Engineer: The target is a molybdenum cofactor carrier from Synechococcales: MSTGIPLLVGAGPLPELRMREACTALADCWGLDLSHICEGESPLKLLSDSAAQQGLVRLSGDAARQRPEGGSWLDALADWRHPLLLLVAGEPDGSVAGSAAAYTALCHQLGAPLIGLVQIGAQWNRLQRRRDGLPWIGWIPAAGTPERELALNHLVQHLSQRTVTAAATGAATPRP

The starting design is this 79-residue minibinder: SEYFFRELKDFLKDARASGDEEKYLKRLRIMVRFYFLVLPDEEGVELDEELSDEEISKIAEELWKNFDDPRAFFKKVRQ

Predicted starting complex, target first:
Amino acid sequence: MSTGIPLLVGAGPLPELRMREACTALADCWGLDLSHICEGESPLKLLSDSAAQQGLVRLSGDAARQRPEGGSWLDALADWRHPLLLLVAGEPDGSVAGSAAAYTALCHQLGAPLIGLVQIGAQWNRLQRRRDGLPWIGWIPAAGTPERELALNHLVQHLSQRTVTAAATGAATPRP
Amino acid sequence: SEYFFRELKDFLKDARASGDEEKYLKRLRIMVRFYFLVLPDEEGVELDEELSDEEISKIAEELWKNFDDPRAFFKKVRQ
Repeated sequence: MSTGIPLLVGAGPLPELRMREACTALADCWGLDLSHICEGESPLKLLSDSAAQQGLVRLSGDAARQRPEGGSWLDALADWRHPLLLLVAGEPDGSVAGSAAAYTALCHQLGAPLIGLVQIGAQWNRLQRRRDGLPWIGWIPAAGTPERELALNHLVQHLSQRTVTAAATGAATPRP
Repeated sequence: SEYFFRELKDFLKDARASGDEEKYLKRLRIMVRFYFLVLPDEEGVELDEELSDEEISKIAEELWKNFDDPRAFFKKVRQ
């Protein structure tokens, strides 16, 4: 079943440079433009704009923070049924912070359409990720990691099969 | 994982045609490493221990010598 392009959301606020580098690598591999929205901006900037939904968008800040006008970004994603991908910073020892599980549970509780979790950086520890019991779907390694191209291609293959992208359609005609 | 094996098959075909073992073995080690340390376990076949870099290198060298069926090879190694 095809879905829209997911919003890239940190499982809690991520270091800006790490998040930007990872999201840029994913966008480049996927062949999509990347744009940025801060948590303080209105979710309607994305959710009510079909053109904004044609590329990859990253949300900086804390998607769970309650906004003055009511609800969090996660609440808005649930209301609009807009898919998201949770990005989780990997730690040097192969662990991930408890926010991975906490934000997964929050997405499920709120009904936000969670596609899955992606680790950014660090080494991928398959045994730990299996033991986490979370819906991991990929890893965006840091620049210079030997497996980076393989990991990115594998992740993009998974995401591409589930989404409809403007770049992938290429104004395809029904006649060919 | 179908995507990985397609990439691996194409890589081995090019490597065999080249005959340059040293050049291609380096990349093959990276692919073997990715299979065992990153990709999810195959259905019904799980690896419960981490493989060392030395073990990865030996597996890559063996695959280089016997790569008619890479998928069957990897399943045998997991035993």

How does it sit?

Analyst: Every structure and outcome here is computed, not measured. The binder's second helix lays I30, M31 and F34 against the target's P146 to H154 stretch, and V38 against target W124 and W139. Binder D41, E46 and D48 form salt bridges with target R130, and D41 also pairs with R126.

Engineer: With E7→Q + L37→Q, does the binder attach better?

Analyst: Yes, it is predicted to attach better, and this mutant becomes the current lead. The contacts don't explain why: position 7, in the first helix, has no stable partner either way, and position 37, in the second, only grazes target W124 and R126. Neither substitution can be credited alone.

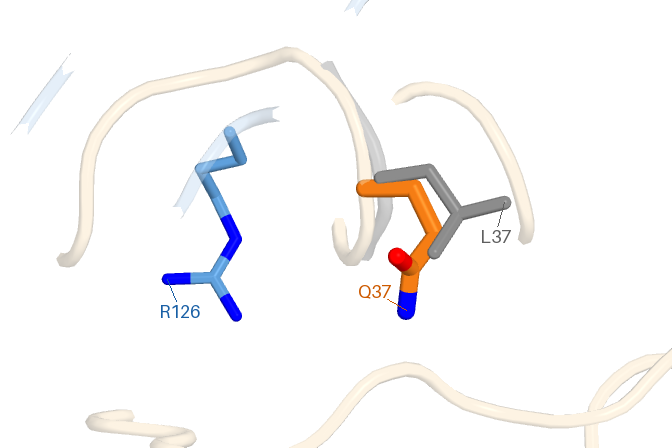
L37→Q near target R126, with the old side chain gray, the new one orange and target residues blue. These views use one predicted model apiece and draw its polar contacts as dashes; some don't hold up in repeat predictions, and the text doesn't count them.

Engineer: What does D41→Y do to the bound state?

Analyst: It is destabilised in the prediction. Tyrosine at this second-helix position rests against target W124, I137, G138 and H154, but gives up the salt bridges to R126 and R130. The new packing apparently cannot replace that charge pairing.

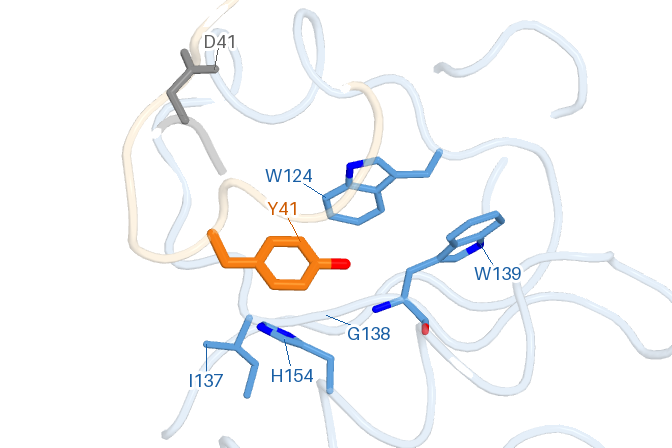
D41→Y with target W124, I137, G138, W139 and H154, the old binder laid onto the new pose.

Engineer: If I introduce L47→T + E50→D, does binding go down?

Analyst: Yes, predicted binding drops. In this binder loop, L47 hydrogen-bonds through its backbone to target R126, and threonine also bonds to that arginine. The shorter D50 loses a faint touch on target L127. These small differences don't settle which substitution is responsible.

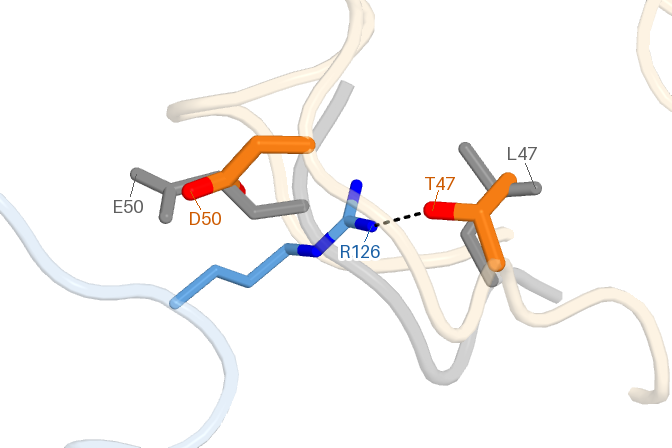
L47→T + E50→D beside target R126.

Engineer: How does Y3→S fare against the current lead?

Analyst: It fares worse in the model. The first-helix tyrosine lies against target N153, H154 and Q157, while serine reaches only Q157. Binder Q7 and P40 gain contacts, but F34 loses target H154 and L47 its bond to R126. Lost bulk probably unsettles the fit.

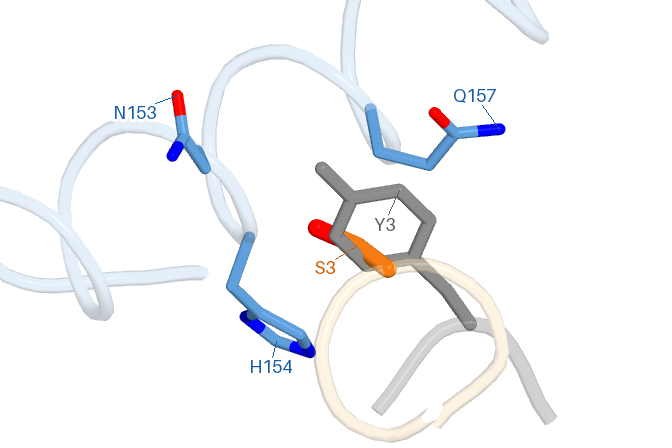
Y3→S with target N153, H154 and Q157.

Engineer: Up, down or flat: how does I30→Y affect binding?

Analyst: Far down, as computed. Isoleucine fits against target P146 and E147, whereas the tyrosine mutant has no reliable placement on the target. The ring may be too large for this spot.

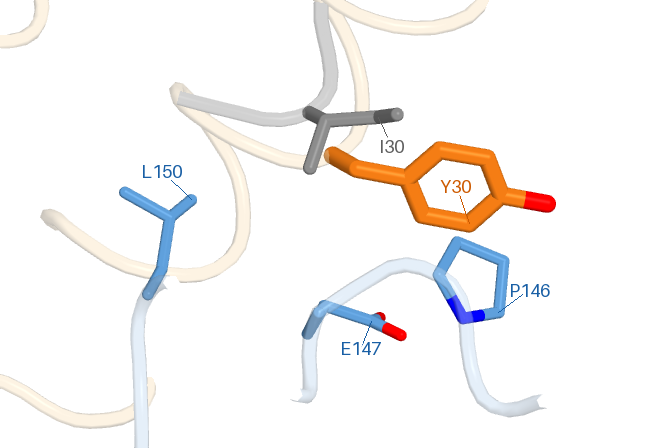
I30→Y with target P146, E147 and L150.

Engineer: Which direction does binding move with E50→N?

Analyst: Nowhere; it is expected to stay about flat, so the current lead stands. Glutamate only brushes target L127, and asparagine brushes R126 and L127. The charge here seems dispensable.

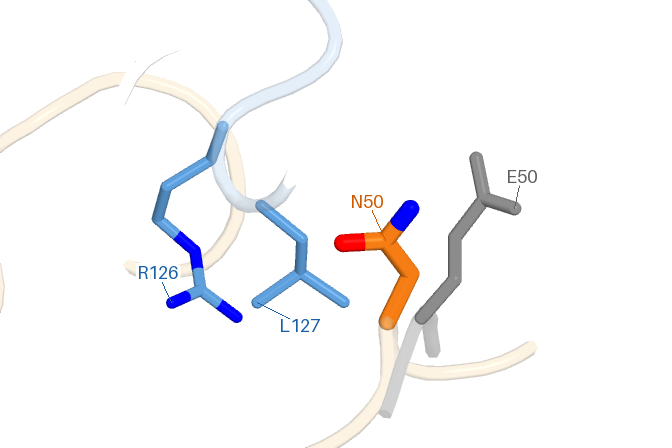
E50→N near target R126 and L127.

Engineer: Does the binder attach better after L47→D?

Analyst: No, the prediction has it attaching less well. An acid near arginines sounds attractive, but aspartate only skims target L127 and R130, and the backbone bond to R126 disappears. Leucine may help position the loop, which would also fit the threonine mutant.

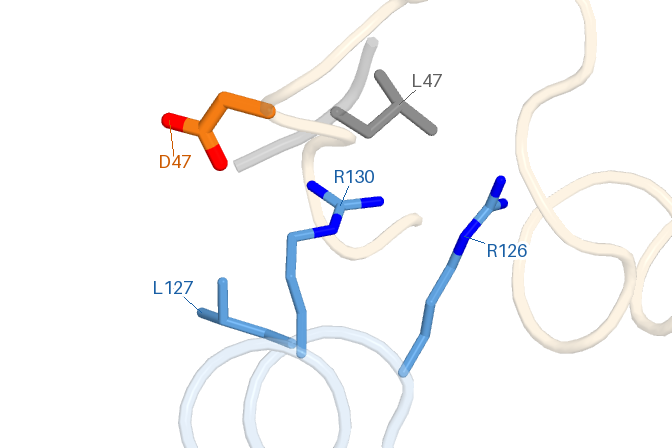
L47→D with target R126, L127 and R130.

Engineer: How would you characterise the impact of F34→M + D48→Y?

Analyst: The modelled bound state is strongly destabilised, with no trustworthy pose left. The pair removes both a ring that packs against target E147, L150, A151 and H154 and a loop salt bridge to R130. Either loss could matter.

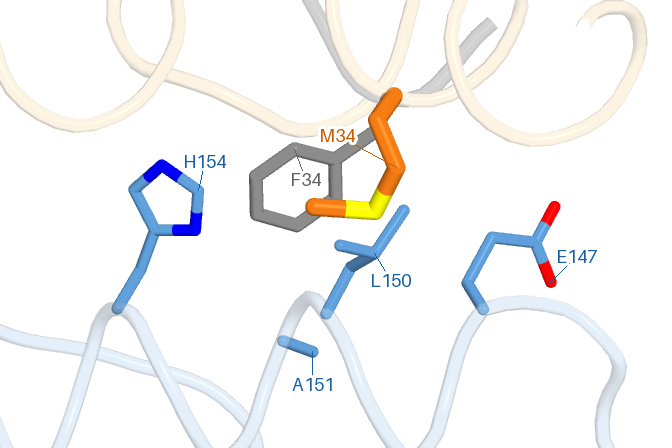
F34→M with target E147, L150, A151 and H154.

Engineer: So if I introduce L39→G, does binding fall?

Analyst: Yes, it is predicted to fall steeply. Leucine's packing against target H154 goes. The backbones of binder G39, F34 and Y35 now bond to target R126, while L47 loses that bond and D48 its bridge to R130. Flexible glycine may loosen the helix and rearrange this region.

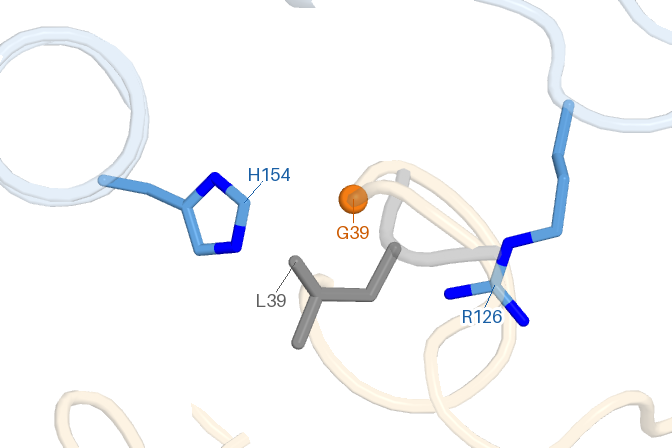
L39→G with target R126 and H154.

Engineer: How does D48→L compare with the current lead?

Analyst: Its predicted showing is worse. Aspartate pairs with target R130, while uncharged leucine finds no lasting contact. With this position changed alone, the salt bridge looks valuable.

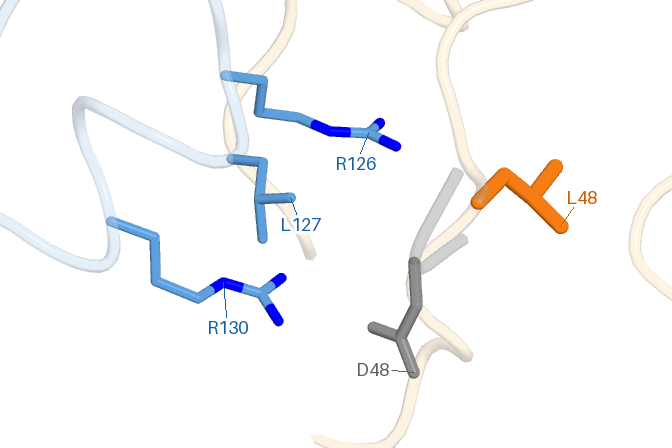
D48→L near target R126, L127 and R130.

Engineer: Up, down or flat for F36→T + D48→E?

Analyst: Down, by prediction. Threonine keeps the backbone bond from the second helix to target R126, and glutamate keeps the bridge to R130, so the contacts leave the drop unexplained. The missing ring or the longer acid could be responsible.

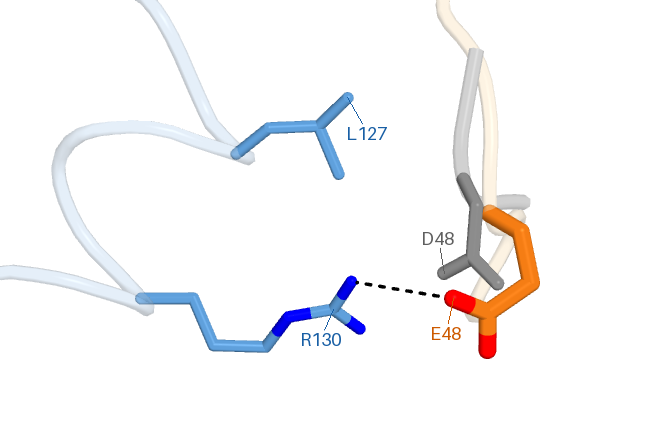
D48→E with target L127 and R130.

Engineer: Which way does binding move with V38→M?

Analyst: Upward in the model, and this becomes the current lead. Like valine, methionine packs against target W124 and W139, and its longer, flexible side chain may suit the tryptophans better. The backbone bond to W124 passes from position 38 to binder Q37, which also bonds to target Q123. Binder Y3 gains a hydrogen bond to target N153, though F36 loses its bond to R126.

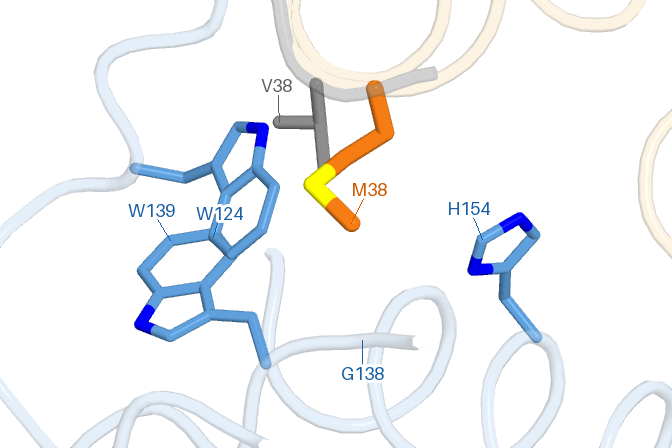
V38→M with target W124, G138, W139 and H154.

Engineer: After Y3→L + D69→L, does the binder attach better?

Analyst: No, it is expected to attach far less well. Leucine at position 3 packs against target Q157 but lacks tyrosine's hydrogen bonds to N153 and Q157. Loop position 69 has no consistent target contact either way. The pose shifts, costing binder D41 both salt bridges and Q37 its bond to target Q123.

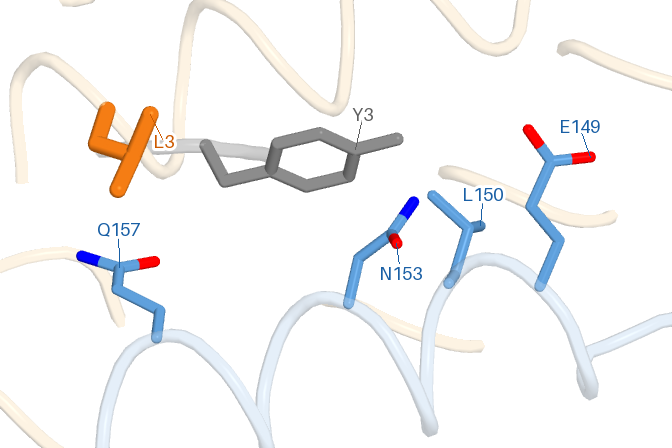
Y3→L, in the double mutant, with target E149, L150, N153 and Q157.

Engineer: What does Y3→L alone do to the bound state?

Analyst: The computed bound state is essentially unaltered, and the current lead stays. Leucine still packs against target N153, so bulk seems to count for more than tyrosine's hydrogen bonds. That points to D69→L, alone or in combination, behind the previous drop, perhaps through an effect on the binder's fold.

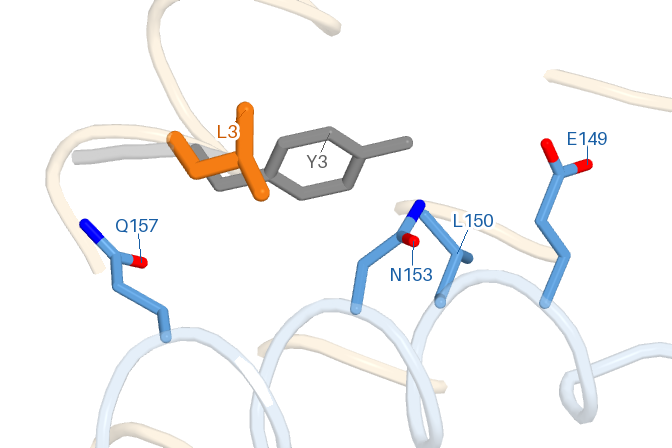
Y3→L alone with target E149, L150, N153 and Q157.

Engineer: If I introduce I30→V, does binding go down?

Analyst: No, predicted binding holds about steady, and the substitution is not kept. Valine retains isoleucine's packing against target P146 and E147, suggesting that a compact branched side chain suffices.

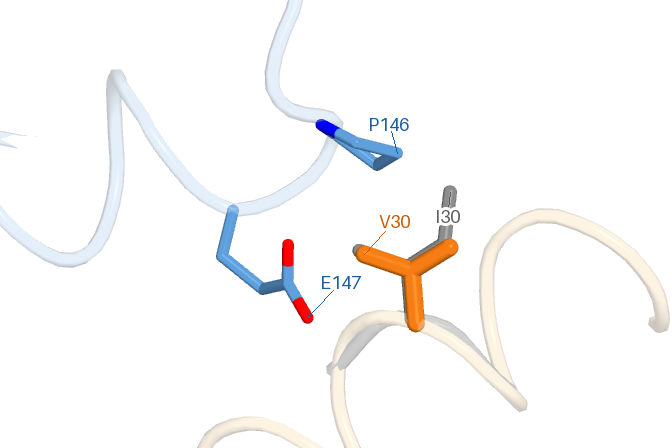
I30→V with target P146 and E147.

Engineer: Which design comes out best overall?

Analyst: The one carrying E7→Q + L37→Q + V38→M, predicted to bind far better than the start, with a confidently modelled interface: SEYFFRQLKDFLKDARASGDEEKYLKRLRIMVRFYFQMLPDEEGVELDEELSDEEISKIAEELWKNFDDPRAFFKKVRQ

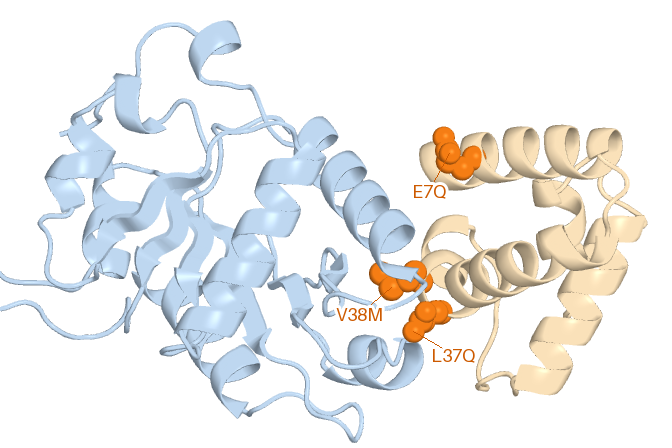
The final complex, target pale blue and binder pale orange, with side chains that differ from the start as orange spheres.

Engineer: What does this target want from a binder?

Analyst: The predictions favor a hydrophobic second helix: isoleucine or valine at 30 against target P146 and E147, methionine at 38 against the tryptophans, and leucine at 39 against H154. Binder F34 and Q37 are well placed too, though neither is changed in isolation. Position 3 takes a bulky side chain near target N153. Aspartates at 41 and 48 meet the target's arginines, with L47 bonding to R126 through its backbone, while position 50 tolerates asparagine.

The predictions argue against tyrosine at 30, glycine at 39, serine at 3, aspartate at 47, and trading D41 or D48 for a hydrophobic residue. Leucine at 69 also looks risky, despite making no steady contact with the target.